Swapping side chains on a minibinder against a carrier domain-containing protein

The target was a carrier domain-containing protein, with this sequence: MTRAGTPGRQRKERLAMEQQAVPSSAPVSLVQEISALWGECLGGREVGAEDDFFALGGNSLTGIKIIERVSQDYGVQLSVRDFYLAGTPTRVAELIEQGRAGT

The binder began as this 91-residue helical design: NNKKLSKKEKKEEEQKERFEFYQFFLMDELNKVRKKFKKGRKKGLPTESEIEKAFSKAFNKVKKKMNKEDQKVFLKSFRKMFEEFQELVLQ

This is the structural model for those sequences.
Amino acid sequence: MTRAGTPGRQRKERLAMEQQAVPSSAPVSLVQEISALWGECLGGREVGAEDDFFALGGNSLTGIKIIERVSQDYGVQLSVRDFYLAGTPTRVAELIEQGRAGT
Amino acid sequence: NNKKLSKKEKKEEEQKERFEFYQFFLMDELNKVRKKFKKGRKKGLPTESEIEKAFSKAFNKVKKKMNKEDQKVFLKSFRKMFEEFQELVLQ
């Protein structure tokens, strides 16, 4: 989607999502584990909790590796779409928590 | 002031955004192929030829969605991405 370019609208949309879309925060330890996993998959670099996957140079193969490792380590199957839209270790950790809470 | 957005810079930014979206399509296609090989592992590991054939089919399916300039850039990544995919399938 080409950007409409209105920062105020994006901020309002984020606030609305934050008020309704966060059933619970992921534990800080899980976010740190996912950040480390991303760094491992990206050649051993440091990855921050809010760093965007593609901005770090991630590609399709790296994404598949992460999806598989999450399935192996946490028992949660992330769809490719959900991973792509999540974009950051924090958002992925939240998806993992949601999948674990449902069990 | 953001005067860095020349015509050339805008074109490059748009290509970057397109390539992020192409990566999503490729991820989806390759994940399907990976799961198929994982499911078939009971019958033995796939050969390099079988993996390359499946990879090439997925790669070309995504390439066909691209303009010719994007295809040239994408084609340069074939060998490296195939090697990474092969490692992923065989682990």
């Amino acid at each position: 989607m080409t950007r409409a370019g209105t920062p105020g609208r994006q901020r309002k949309e984020r606030l609305a999502m934050e008020q309704q879309a966060v059933p619970s925060s992921a534990p800080v330890s899980l976010v740190q584990e996912i950040s480390a996993l991303w760094g491992e998959c990206l050649g051993g670099r440091e990855v921050g909790a809010e760093d965007d996957f593609f901005a770090l140079g991630g590609n399709s193969l790296t994404g598949i590796k992460i999806i598989e490792r999450v399935s192996q380590d946490y028992g949660v199957q992330l769809s490719v779409r959900d991973f792509y839209l999540a974009g950051t270790p924090t958002r992925v950790a939240e998806l993992i928590e949601q999948g674990r809470a449902g069990t | 002031n953001n005067k860095k957005l020349s015509k050339k810079e805008k074109k490059e930014e748009e290509q970057k955004e397109r390539f992020e979206f192409y990566q999503f399509f490729l991820m989806d296609e390759l994940n399907k192929v990976r799961k198929k090989f994982k499911k078939g592992r009971k019958k033995g590991l796939p050969t390099e030829s079988e993996i390359e054939k499946a990879f090439s089919k997925a790669f070309n399916k995504v390439k066909k969605k691209m303009n010719k300039e994007d295809q040239k850039v994408f084609l340069k990544s074939f060998r490296k991405m195939f090697e990474e995919f092969q490692e992923l399938v065989l682990q």

The site was a mostly helical patch of the target, with hydrophobic F54, L61, I64, V80, F83 and Y84 alongside G63, polar N59 and S60, and charged K65, E68 and R81. Binder helix 1 covered most of it, while helix 3 lay against L61, I64 and K65. Every structure and outcome here was computed, and none was measured. Each round applied its swaps to the running best.

1. E20N, F24Y and E84D together were predicted to improve binding and became the running best. All three kept their target partners: F54 for position 20, L61 for 84, and V80, R81 and Y84 for 24. Tyrosine preserved the ring and added a hydroxyl, which may have suited that partly polar surface, but the contacts did not reveal which swap helped.

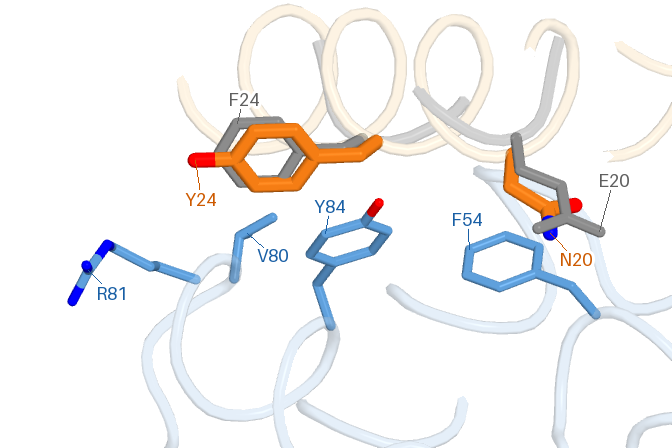
F24Y and E20N are shown with target F54, V80, R81 and Y84, with old side chains gray, new ones orange and target residues blue. Dashes in these pictures mark polar contacts in a single prediction; the description keeps to bonds found in a majority of the models.

2. With Y24M, D28W and F85I, the design ranked far lower. No reliable complex emerged. Methionine removed the ring that had rested on target V80, R81 and Y84, tryptophan added bulk beside V80, and isoleucine replaced the ring against L61. Lost packing and crowding were both plausible causes.

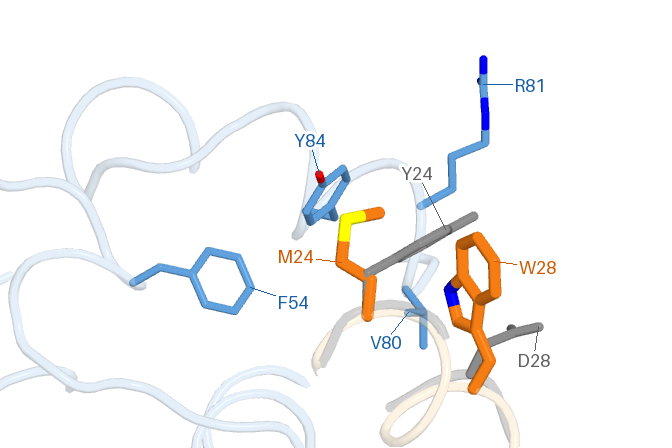
Y24M and D28W are overlaid on the earlier pose, with target F54, V80, R81 and Y84.

3. N20I, N31I and F85I made the modelled interaction much weaker, leaving the binder's placement uncertain. The original residues had met target F54, I64 with V80, and L61, respectively. Although those partners were hydrophobic, isoleucine branches close to the backbone and may have been the wrong shape.

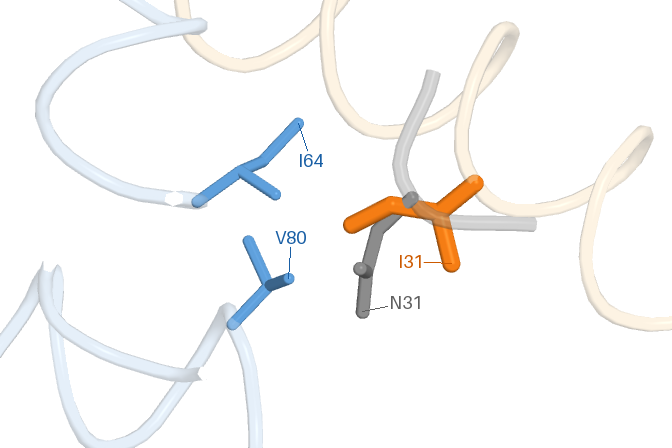
N31I is overlaid on the earlier pose, with target I64 and V80.

4. D28E, R34S and L88I left the ranking about level and were not kept. The longer binder E28 settled against target V80, and I88 added target L61 to the existing I64 and K65 contacts. Position 34 gave up target I64 and traded its salt bridge with E68 for a hydrogen bond. Gains and losses may have cancelled.

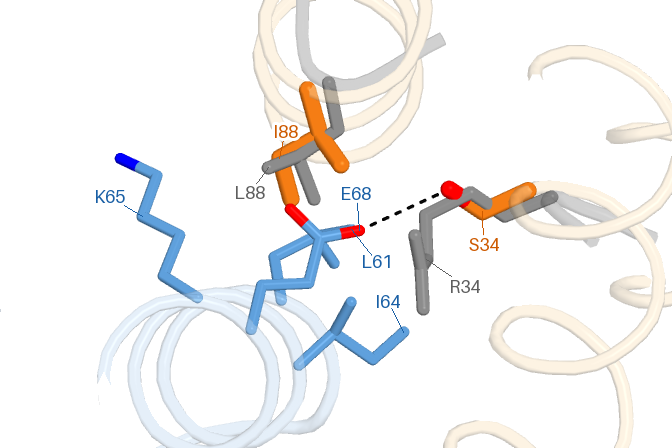
L88I and R34S appear with target L61, I64, K65 and E68.

5. For F21I, M27R and D84N, the predicted effect was strongly negative, with no dependable pose. Binder M27 had nestled among target S60, G63, I64, V80 and F83, so a charge in that largely nonpolar spot was a likely culprit. The other swaps, facing target Y84 and L61, could also have contributed.

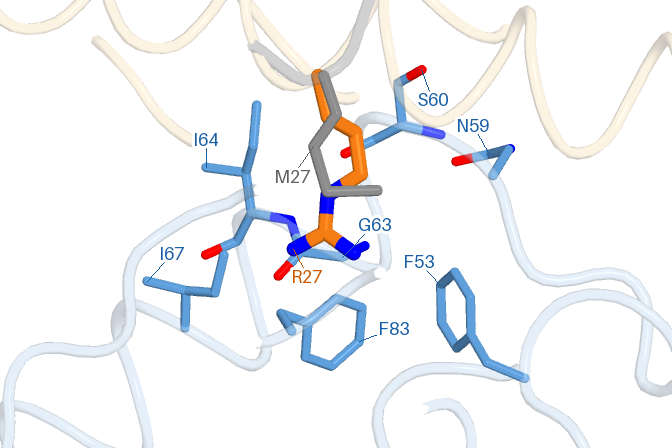
M27R is overlaid on the earlier pose, with target F53, N59, S60, G63, I64, I67 and F83.

6. After Q23D, L26A and K35Y, the modelled interface deteriorated sharply. Binder Q23 had touched target F54 and N59 and hydrogen-bonded to both the backbone and side chain of S60. Aspartate, perhaps too short, kept only F54. Binder A26 merely grazed S60, M27 lost its backbone hydrogen bond there, and N20 left F54. Position 35 only brushed target Q77 either way.

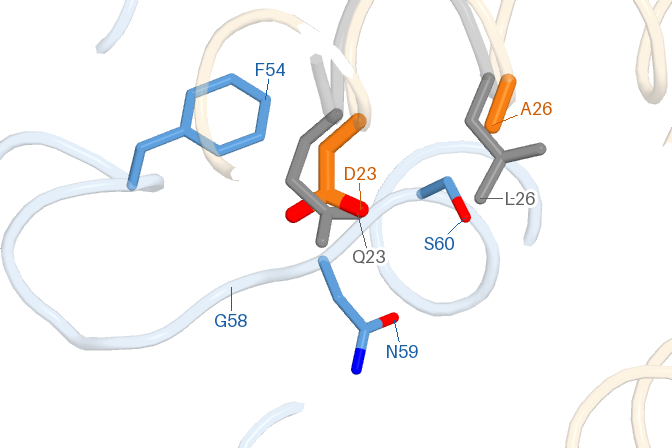
Q23D and L26A appear with target F54, G58, N59 and S60.

7. F21Y, K38R and Q91F were predicted to impair binding severely. Binder R38 preserved the salt bridge to target E68, but F91, at the binder's tail, could not make glutamine's hydrogen bond to that residue. Binder Y21 also largely withdrew from target Y84. These modest losses did not fully explain the size of the drop.

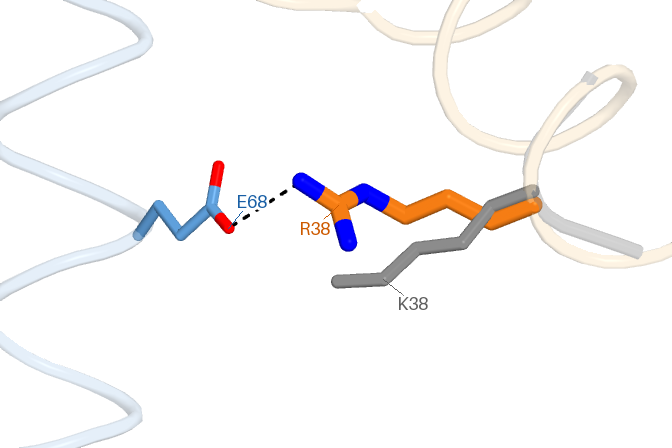
K38R appears with target E68.

8. The variant carrying M27Q, D28E and R34P ranked much lower and could not be placed with confidence. Glutamine put a polar group where methionine had packed, while proline removed the salt bridge to target E68 and probably disturbed helix 1. D28E, beside target V80, seemed less suspect, having been part of the neutral round 4.

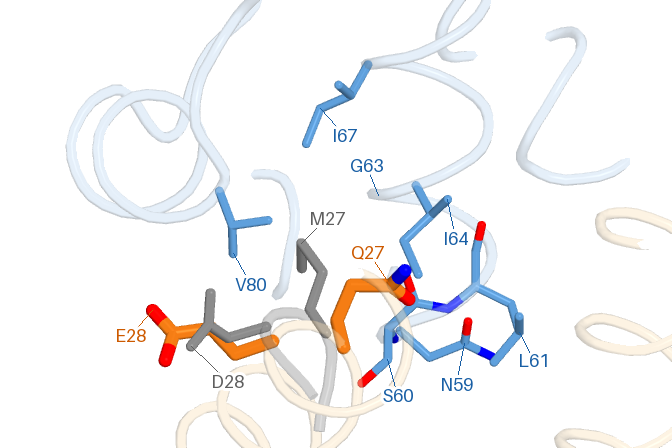
M27Q and D28E are overlaid on the earlier pose, with target N59, S60, L61, G63, I64, I67 and V80.

9. Y24V, M81L and F85M had a large negative predicted effect. There was no trustworthy pose to inspect, but valine was probably too small to span target V80, R81 and Y84 as tyrosine had. The two helix 3 swaps also reshaped the surface that had met target L61.

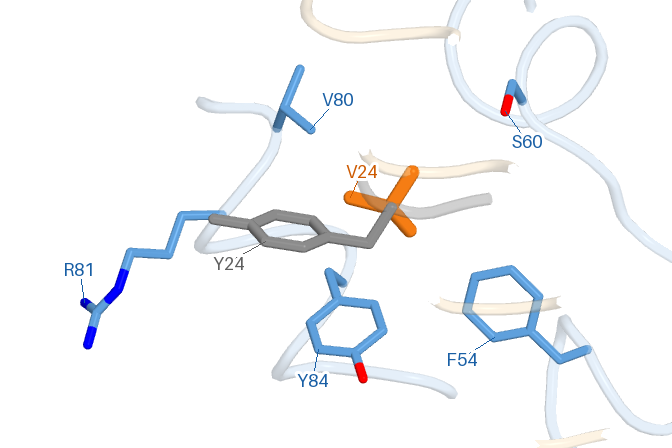
Y24V is overlaid on the earlier pose, with target F54, S60, V80, R81 and Y84.

10. With R34V, Q86K and L88Y, the modelled interaction got stronger, and this became the running best. Binder Y88 reached target L61 as well as I64 and K65, while binder L30, M81 and D84 stopped packing against L61. V34 lost the salt bridge to target E68 and only skimmed I64, and K86 had no lasting contact. The broad ring was a plausible source of the gain, though no variant isolated it.

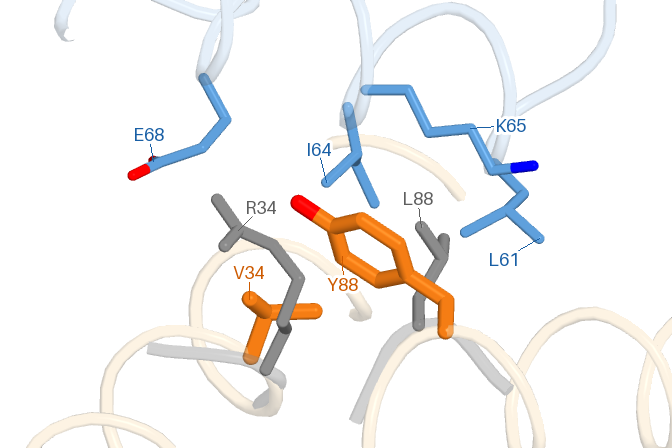
L88Y and R34V appear with target L61, I64, K65 and E68, the old binder overlaid on the new pose.

11. V34W, D84L and Y88W ranked lower. Both tryptophans reached target E68, W34 with a hydrogen bond, and L84 sat against target L61. Binder N20 left target F54 to hydrogen-bond with Y84, suggesting that the added bulk had shifted helix 1. The extra contacts brought no predicted benefit.

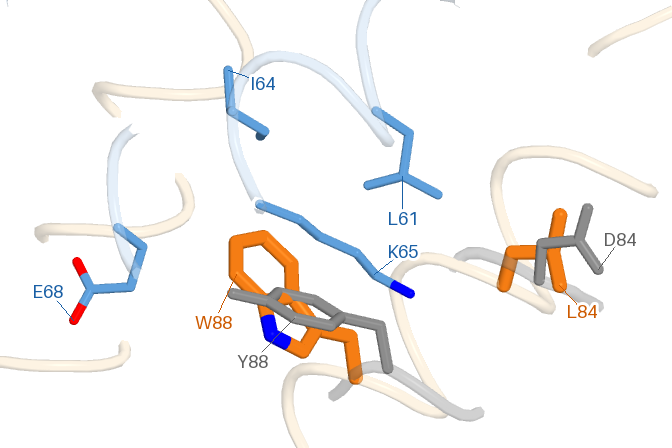
Y88W and D84L appear with target L61, I64, K65 and E68.

12. On introducing L26H, M27F and Y88I, the modelled interface deteriorated badly, and no convincing arrangement remained. A rigid phenylalanine may not have fitted where flexible methionine had lain against target G63 and I64. Histidine also changed a neighbour of target S60, and isoleucine removed the ring covering L61, I64 and K65.

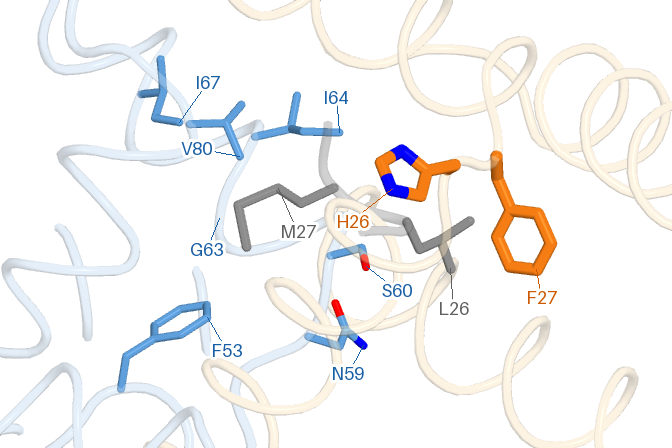
M27F and L26H are overlaid on the earlier pose, with target F53, N59, S60, G63, I64, I67 and V80.

13. E17I, N20D and Y88F were predicted to impair binding greatly. Binder F88 kept tyrosine's partners and added target E68, and position 17 had no stable contact before or after. The visible loss was at binder D20, which left target F54 and scarcely reached Y84. Whether that or the missing hydroxyl mattered more was unresolved.

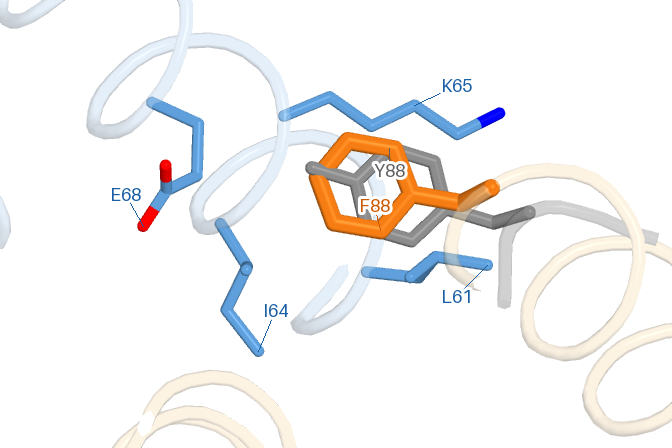
Y88F appears with target L61, I64, K65 and E68.

14. N20F, M27H and V34Y gave a much weaker modelled interaction. Binder F20 touched target F54 and Y84, and H27 hydrogen-bonded to S60 and Y84 but lost methionine's contact with F83. Binder N31 came away from target I64 and V80, while Y34 hardly met E68. The new polar bonds apparently did not repay the lost hydrophobic packing.

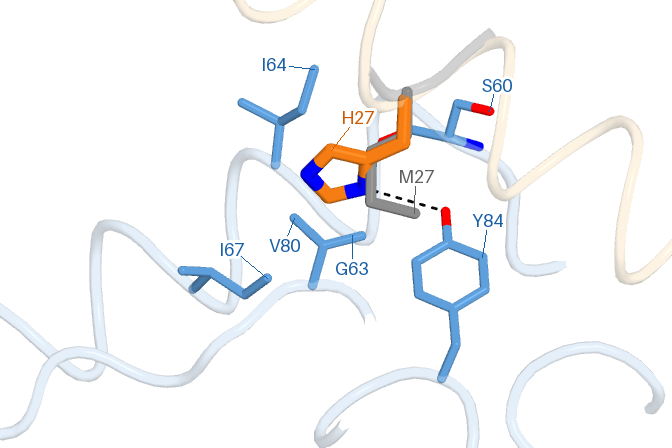
M27H appears with target S60, G63, I64, I67, V80 and Y84, the old binder overlaid on the new pose.

15. The combination of E14D, L26M and F85L ranked far lower. Binder M26 stayed on target S60, L85 gained packing on L61, and position 14 remained without a steady partner. Elsewhere, binder M27 lost its backbone hydrogen bond to S60, K38 its salt bridge to target E68, and Y88 its contact with L61. Conservative swaps seemed to have changed how the whole binder sat.

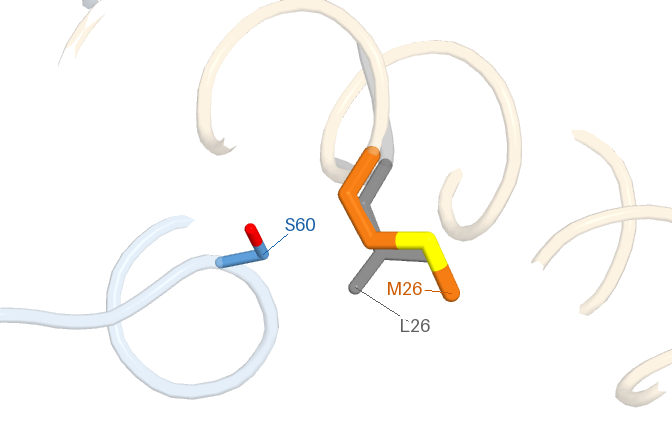
L26M appears with target S60.

16. For Q23V, K38N and F85W, the predicted effect was heavily negative, and the pose was unreliable. Valine could not supply glutamine's side-chain hydrogen bonds to target S60, and asparagine lacked the charge to pair with E68. Tryptophan may also have crowded target L61.

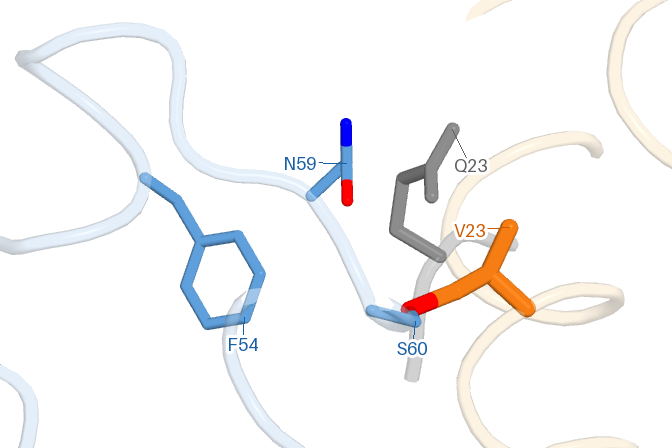
Q23V appears with target F54, N59 and S60.

The overall best came from round 10 and carried E20N, F24Y, R34V, E84D, Q86K and L88Y. It ranked far higher than the start, with a confidently predicted interface. Its sequence was: NNKKLSKKEKKEEEQKERFNFYQYFLMDELNKVVKKFKKGRKKGLPTESEIEKAFSKAFNKVKKKMNKEDQKVFLKSFRKMFEDFKEYVLQ

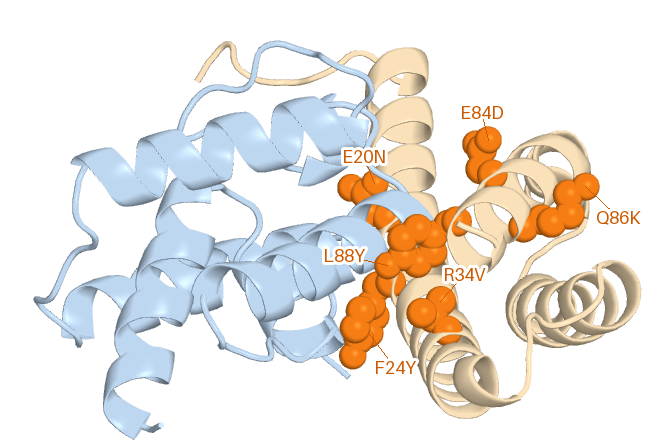
The whole final complex shows the target in pale blue, the binder in pale orange, and side chains changed from the start as orange spheres.

Because swaps always came in groups, the preferences at single positions remained inferences. On binder helix 1, the predictions favored glutamine at 23 to hydrogen-bond with target S60, flexible, nonpolar methionine at 27 to reach I64, V80 and F83, and an aromatic ring at 24 across V80, R81 and Y84. Binder N20, F21, L26, D28 and N31 supplied the surrounding packing, and K38 paired with target E68, while the salt bridge from position 34 was dispensable. On helix 3, they favored tyrosine at 88 over target L61, I64 and K65.

The predictions disfavored designs with a charged, polar or aromatic residue at binder position 27, a shorter one at 23, a nonaromatic one at 24, or proline within helix 1. Every design that replaced binder F21, L26 or F85 also ranked far lower. Overall, they favored preserving the hydrogen bonds to target S60 and the neighbouring hydrophobic fit over simply adding contacts.